# Side-chain swaps in a minibinder for an alveolate PH domain-containing protein

The target is a PH domain-containing protein from Alveolata.

Target sequence: MMTDNIVISREEIVKEGWLSKQSRFLRDWRRRWFILTPHYLASFRKQGQYTNPTEILRLRDCSTVKSADDEVHKDNAFRVDTPGRVFFLVADTTADKESWIGHIGRQMVRPSVMTDYDDGMEQ

Starting binder: DEEIISKKELSKFISKETFESLVKLLKEKVKGDMYIEIEFPLKNGYSLTIKIEPDPLKPGKYKATFKLKKLKEVKQ

Computed backbone of the complex, before any changes:
């Protein structure tokens, strides 16, 4: 099934990197290149790919981002919830997991307010 | 709310201004039957989870829950 194309500008990228994503039907884990922008969290098969995403999550439709290690029995796991689907993701390190969760959360609440505070949050 | 910490204790981990701004922004995001739940990793190995959901006892109103957690989920 072909997903919609999106055009991602490099200056919009908040964070990008490899994550393991649980597949929808087989429940196995697949490595995907993820790109976070203020509007989307999108996954791709290859690093440096900016078209033909395997998944596109609109951040305004997301309700949850939080740790999920105990749910999937893997270290460094987190979840992102959308209407009708939960995405389980695994980062390579604890620091990277915390960075993904933090950046996704900030984009979900509109980052302009977040940039002006003395933040205790992990960067 | 209940599980949780006075705002004074929370200020050790996140500024009062940032905390109040986050709560305000999250409340603006929820609508209808939607809820929102975001974990914010903090410095010093803690995270703050904010959940805002419809109040089942008060139609049209929302309740907020705050949980401060030490990030040591690897050790079981």
């Amino acid at each position: 099934m072909m997903t919609d194309n999106i055009v991602i500008s490099r200056e919009e990228i908040v964070k990008e990197g490899w994550l393991s994503k649980q597949s929808r039907f087989l429940r196995d884990w697949r490595r995907r290149w993820f790109i976070l922008t203020p509007h989307y969290l999108a996954s791709f098969r290859k690093q440096g790919q900016y078209t033909n995403p395997t998944e596109i999550l609109r951040l305004r439709d997301c309700s949850t981002v939080k740790s999920a290690d105990d749910e999937v029995h893997k270290d460094n796991a987190f979840r992102v919830d959308t209407p009708g689907r939960v995405f389980f993701l695994v980062a390579d390190t604890t620091a990277d997991k915390e960075s993904w969760i933090g950046h996704i959360g900030r984009q979900m609440v509109r980052p302009s307010v977040m940039t002006d505070y003395d933040d205790g949050m992990e960067q | 709310d209940e599980e949780i910490i006075s705002k004074k204790e929370l200020s050790k981990f996140i500024s009062k201004e940032t905390f109040e701004s986050l709560v305000k922004l999250l409340k603006e995001k929820v609508k209808g039957d939607m809820y929102i739940e975001i974990e914010f990793p903090l410095k010093n190995g803690y995270s703050l989870t904010i959940k805002i959901e419809p109040d089942p006892l008060k139609p049209g109103k929302y309740k907020a829950t705050f949980k401060l957690k030490k990030l040591k989920e690897v050790k079981q």

All structures here are computed, and the effects on binding are estimated from them without any experimental test.

## Helix 2 and strand 4

The first variant carries K29D in the binder's helix 2, where K29 hydrogen-bonds to the backbone of target L59 and R60. It is predicted to bind far more weakly than its parent, the starting design, and no reliable bound arrangement emerges. Aspartate is short and negative and cannot donate hydrogen bonds to backbone carbonyls, which probably explains the loss.

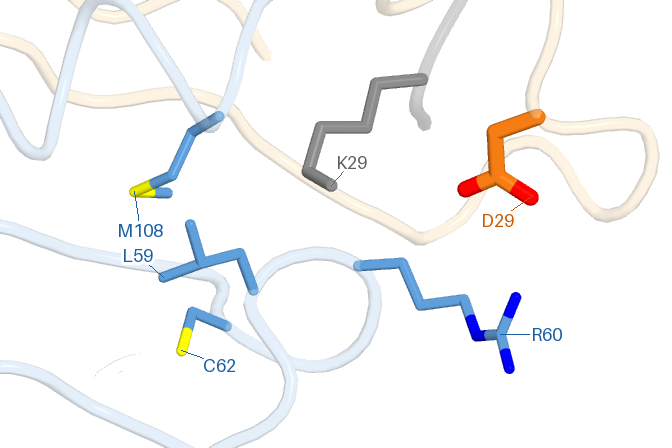
Binder swap K29D, overlaid on the parent's pose near target L59, R60, C62 and M108, with the old side chain gray, the new one orange and target residues blue. In every panel, a dashed line is a polar contact in that particular model; some don't hold up in repeat predictions, and the text doesn't count them.

K69R changes a strand 4 lysine that only grazes target S67. Predicted binding is stronger, and this variant becomes the parent. R69 forms a salt bridge with target E98, although it also approaches the like-charged K97. The binder shifts, bringing its Y35 against target S63, while its E39 loses a hydrogen bond to S67 and moves near E98. Arginine's longer reach to E98 is the likely source of the gain.

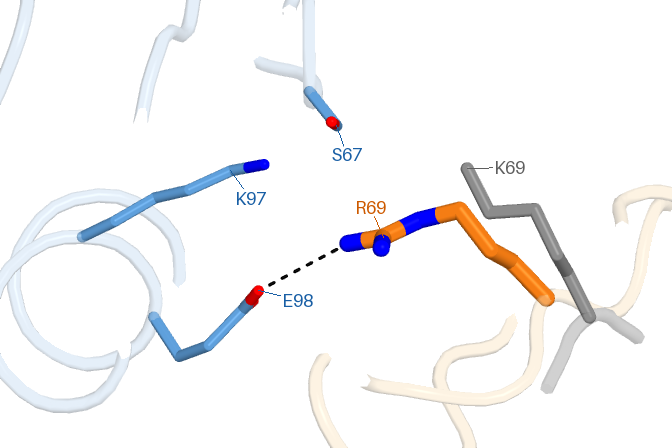
Binder swap K69R with target S67, K97 and E98.

L22V, L26Q and K29A alter helix 2 together. In the parent, L22 has no stable contact, L26 rests on target V109, and K29 now touches V109 and hydrogen-bonds to the M108 backbone. The combination is predicted to destabilize the complex greatly. None of the new residues holds a contact, and the binder moves, gaining a hydrogen bond from its E28 to target S112 but parting Y35 from S63. Losing the helix's hold at positions 26 and 29 is a plausible cause, though the swaps cannot be separated.

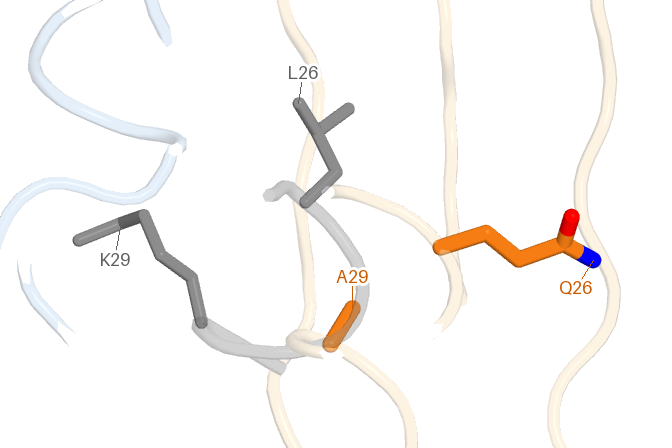
Binder swaps K29A and L26Q, with the old binder overlaid on the new pose and no target residue near enough to draw.

The next variant combines F13Y, K29R and M34R. Of the old residues, only K29 engages the target, at M108 and V109. This design is predicted to bind more tightly and replaces the parent, with all three swaps kept. R29 hydrogen-bonds to the backbone of target R60, C62 and M108 and lies against R60. R34, in a loop, also bonds to the R60 backbone, binder I36 settles on target S63, and Y13 makes no lasting contact. Arginine can donate hydrogen bonds in several directions, which may suit this cluster of backbone groups, but no swap is tested alone here.

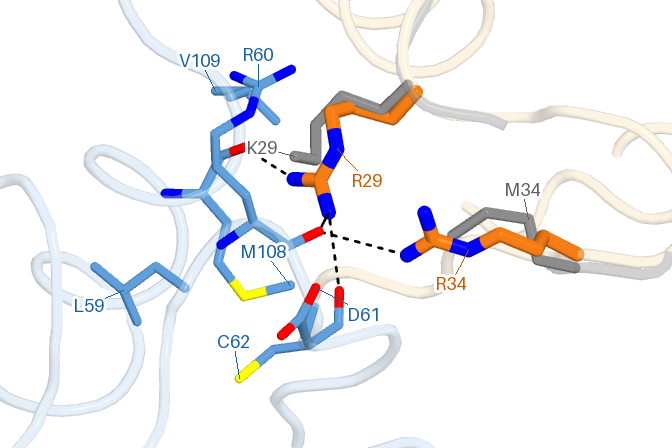
Binder swaps K29R and M34R with target L59, R60, D61, C62, M108 and V109.

## The loops and strand 2

D1S, I14M and K31R all fall in binder loops. D1 lies near the like-charged target D70, while I14 and K31 have no regular partner. Predicted binding is essentially unchanged, and the parent is retained. None of the replacements engages the target, and any repulsion between D1 and D70 appears to matter little.

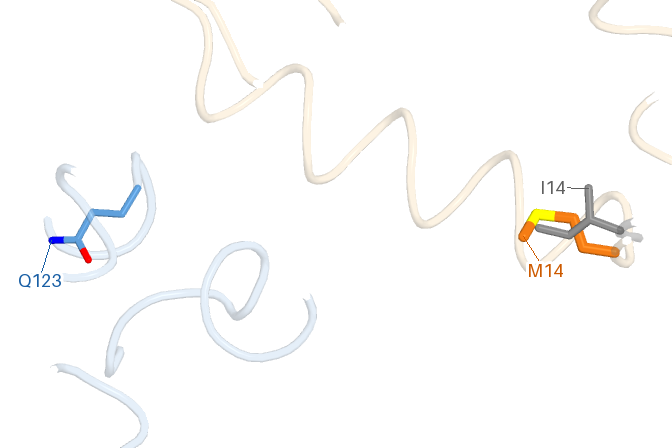
Binder swap I14M with target Q123.

E39M is made alongside K72N and E73T. E39, in strand 2, pairs backbone to backbone with target V65, lies against K66 and I101, hydrogen-bonds to the S67 backbone and sits near E98. K72 forms salt bridges with target D69 and D75, and E73 brushes T94. Predicted binding is much weaker. In a shifted pose, M39 keeps the pairing and packing but loses the S67 bond, N72 only skims T94, and T73 makes no contact. The missing hydrogen bond and salt bridges could both contribute.

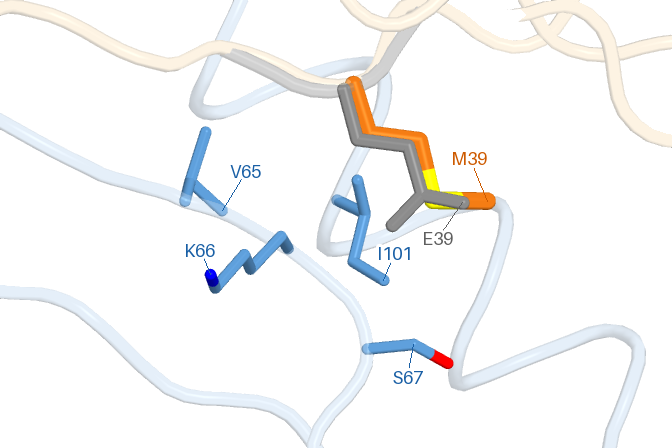
Binder swap E39M with target V65, K66, S67 and I101.

E73G alone removes the loop side chain that brushes target T94. The predicted stability of the complex stays about the same, and the swap is not kept. G73 has no contact. Since this side chain seems dispensable, the preceding loss more likely arose at position 39 or 72.

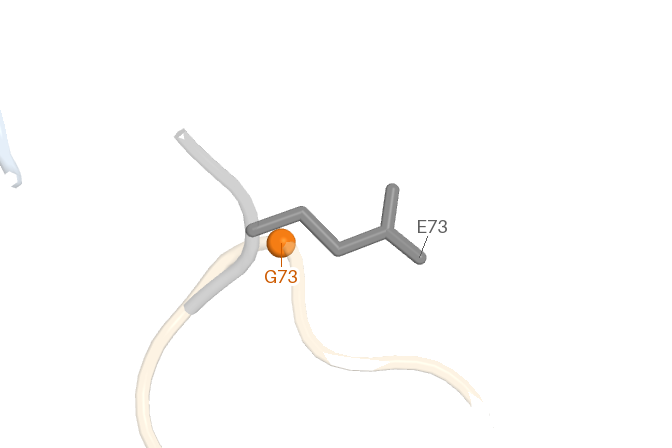
Binder swap E73G, with no target residue close enough to show.

## Contacts around target R60, V109 and E98

L22F, R29Y and R69V come as a set. L22 makes marginal contact with target M114, R29 bonds to the backbone of R60, C62 and M108, and R69 rests on S67 and pairs with E98. The variant is predicted to bind far more weakly, and the model cannot place it with confidence. Tyrosine cannot reproduce arginine's spread of hydrogen bonds, and valine cannot form a salt bridge, so two separate anchors are probably compromised. The effect of F22 is unknown.

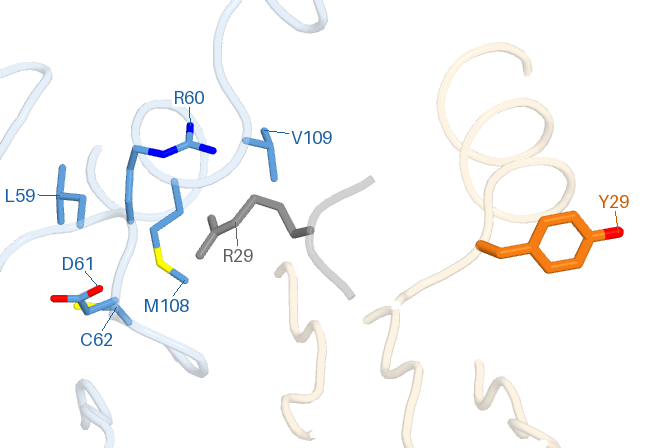
Binder swap R29Y, overlaid on the parent's pose near target L59, R60, D61, C62, M108 and V109.

L25S, E39Q and R69L affect the leucine lying on target V109, the glutamate by S67 and I101, and the arginine paired with E98. A large drop in binding strength is predicted. S25 still touches V109 and adds a hydrogen bond to its backbone. Q39 preserves the V65 pairing and the S67 bond but leaves I101, and L69 loses touch with the target. The lost salt bridge is a reasonable suspect, though reduced nonpolar contact at positions 25 and 39 may also count.

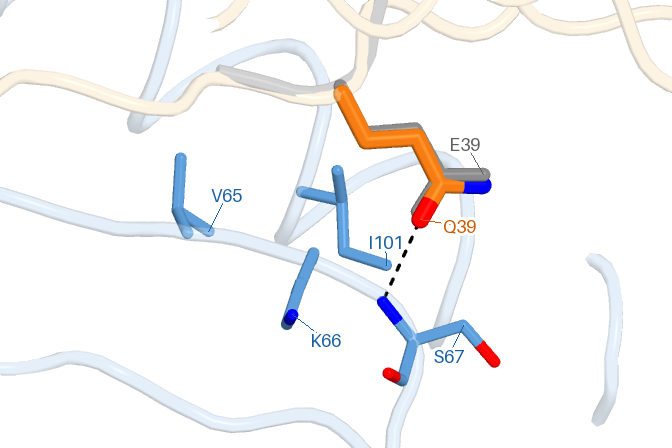
Binder swap E39Q with target V65, K66, S67 and I101.

L57E puts a charge on a loop position with no steady partner on the target. Predicted binding is comparable to that of the parent, which stays in place. E57 also makes no contact. Elsewhere, binder L26 leaves target V109 and binder I38 leaves G105, with no evident cost.

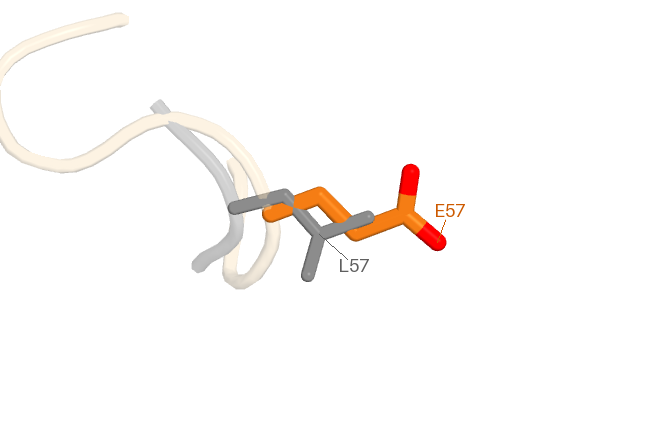
Binder swap L57E, with no target residue within drawing range.

R29M, K72T and V74I replace the arginine bonded to target R60, C62 and M108, the lysine paired with D69 and D75, and a valine resting on A95. Together they are predicted to destabilize the complex. M29 packs against M108 and V109, T72 and I74 only graze T94, and binder F40 reaches V109. The new nonpolar contacts apparently do not make up for the lost hydrogen bonds and salt bridges.

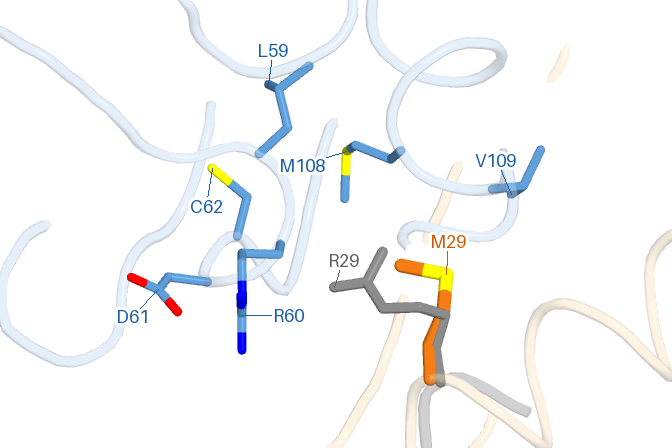
Binder swap R29M with target L59, R60, D61, C62, M108 and V109.

L26Q, R29A and R34E change the leucine on target V109 and both arginines that bond to the R60 backbone. The resulting design is predicted to bind much more weakly. All three positions lose their contacts and the binder shifts, with its Y35 leaving target S63 and its E37 leaving T64. As in the earlier variant containing Q26 and A29, releasing helix 2 seems to disturb the neighboring contacts along the target strand.

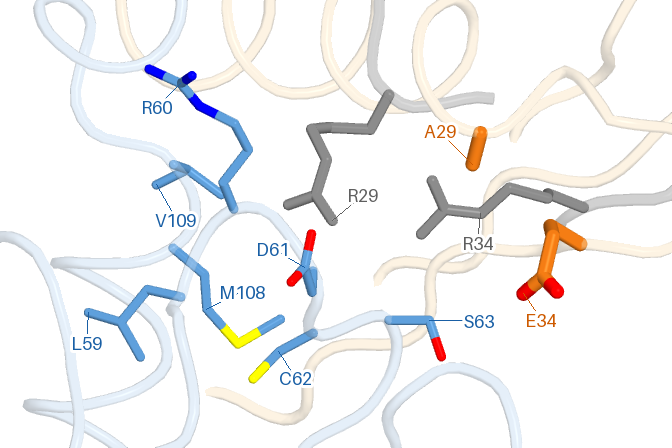
Binder swaps R29A and R34E with target L59, R60, D61, C62, S63, M108 and V109.

## Helix 2, strand 2 and the adjoining loops

F19I changes a helix 2 residue that has no persistent target contact. Predicted binding holds level, and the swap is not adopted. I19 likewise stays clear of the target, and although binder I36 slips off target S63, that contact seems to be minor.

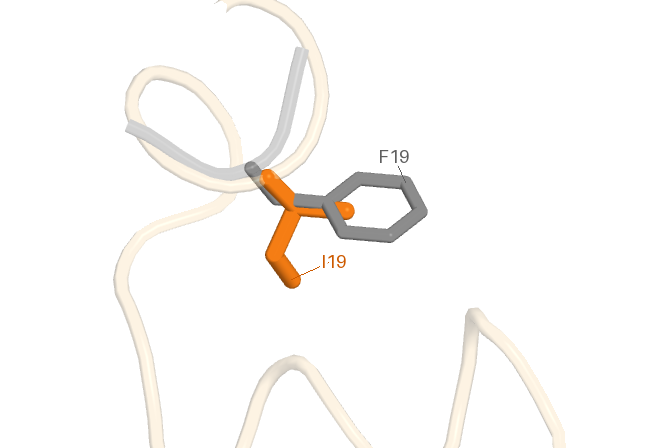
Binder swap F19I, with no target residue near enough to include.

S21L enlarges another helix 2 residue without a stable partner. The variant is predicted to bind about as tightly as the parent, which is retained. L21 just reaches target Y117, probably burying too little surface to matter.

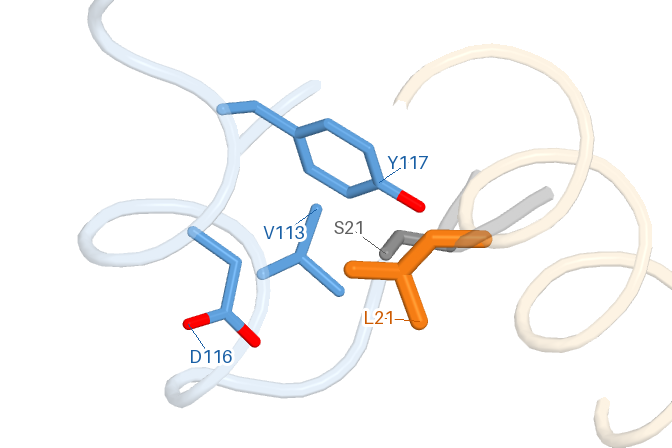
Binder swap S21L with target V113, D116 and Y117.

L25K, E39W and F40L are introduced together. L25 lies on target V109, E39 contacts V65, K66, S67 and I101, and F40 has no steady contact in this parent. Predicted binding is far weaker, and no dependable model of the complex results. Lysine puts a charge beside a nonpolar valine, and tryptophan may be too bulky next to the paired strands. Either could be responsible, and F40L might also affect the binder's own packing.

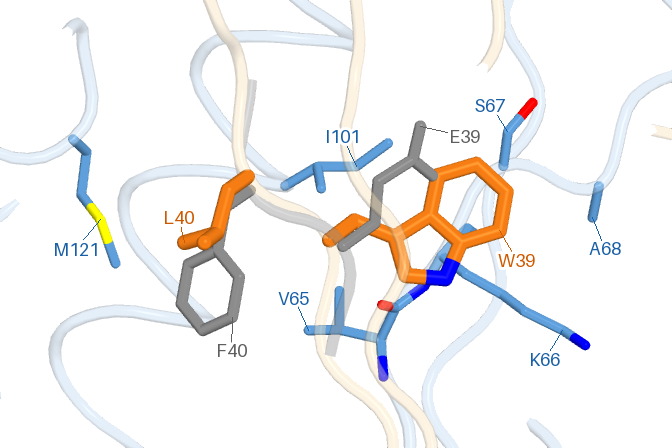
Binder swaps E39W and F40L, overlaid on the parent's pose near target V65, K66, S67, A68, I101 and M121.

R34G removes the loop side chain that hydrogen-bonds to the backbone of target R60. Little change in binding is predicted, and the parent keeps R34. G34 makes no contact, so that bond appears dispensable. This points to K29R as the likelier source of the gain when both arginines arrived, although F13Y is never tested separately.

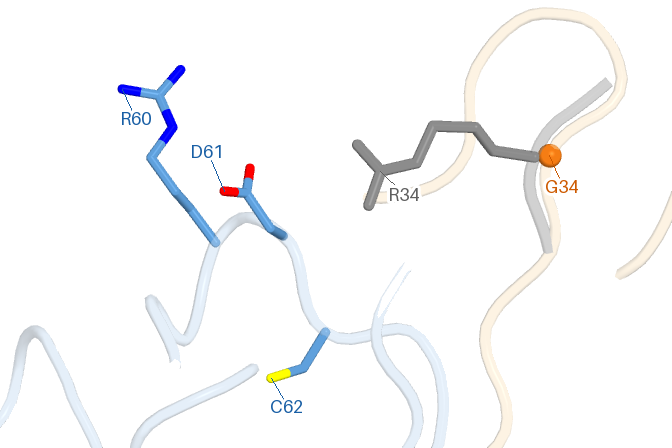
Binder swap R34G with target R60, D61 and C62.

K43M replaces a loop lysine that leans on Q123, the target's C-terminal residue. The swap is predicted to be roughly neutral and is not carried forward. M43 loses the contact, which suggests that this chain end, probably a flexible one, offers little grip.

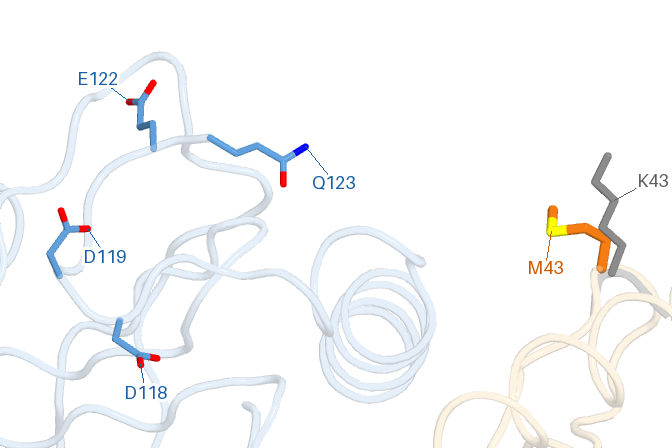
Binder swap K43M with target D118, D119, E122 and Q123.

E39Y, on its own, replaces the glutamate that pairs with target V65, lies against K66 and I101 and bonds to the S67 backbone. It is predicted to destabilize the complex severely, leaving no well-defined binding mode. Tyrosine removes a negative charge near target E98, but its ring may crowd the strand pairing. Because the slimmer methionine and glutamine also appear only in variants with much weaker predicted binding, glutamate's charge and hydrogen bonding may matter as well as its size.

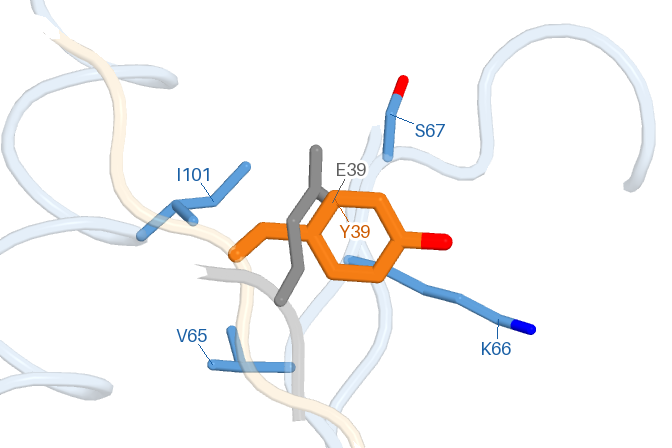
Binder swap E39Y, overlaid on the parent's pose near target V65, K66, S67 and I101.

## The resulting interface

The best design carries F13Y, K29R, M34R and K69R. It is predicted to bind far more tightly than the starting design, and its interface is modeled with confidence.

Best design: DEEIISKKELSKYISKETFESLVKLLKERVKGDRYIEIEFPLKNGYSLTIKIEPDPLKPGKYKATFKLRKLKEVKQ

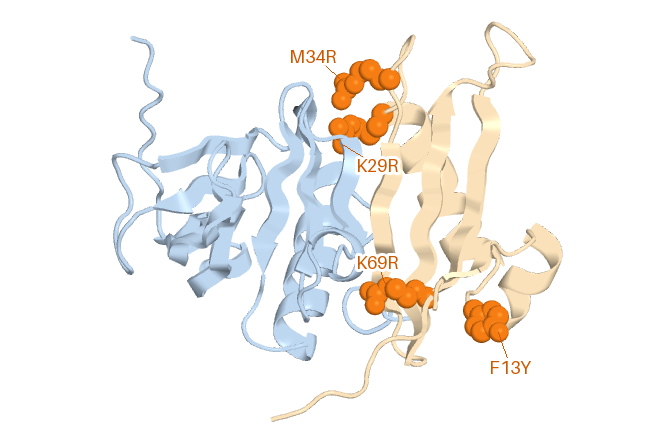
The whole complex, with the target pale blue, the binder pale orange and the side chains that differ from the start as orange spheres.

The predictions favor a binder whose strand 2 pairs with the target strand at S63 and V65. Along it, binder E37 forms a salt bridge with target K66, I38 packs against V65, G105 and M108, and P41 lies on E98, I101 and G102. E37, I38 and P41 are never varied, so their roles rest on the modeled contacts alone. Glutamate is the preferred residue among those tried at position 39.

On one side of this strand, the predictions favor a long hydrogen-bond donor at binder position 29, preferably arginine, for the backbone of target R60, C62 and M108. On the other side, they favor arginine at position 69 to reach target E98. Lysine at 72, facing target D69 and D75, and leucines at 25 and 26, against V109, also seem worth keeping, although the evidence comes from combined swaps.

Binder positions 19, 21, 34, 43, 57 and 73 tolerate the swaps tried with little predicted effect. The predictions argue most directly against aspartate at 29 and tyrosine at 39 and, less directly, against trading the charged and hydrogen-bonding side chains at 29, 39, 69 and 72 for short or nonpolar ones.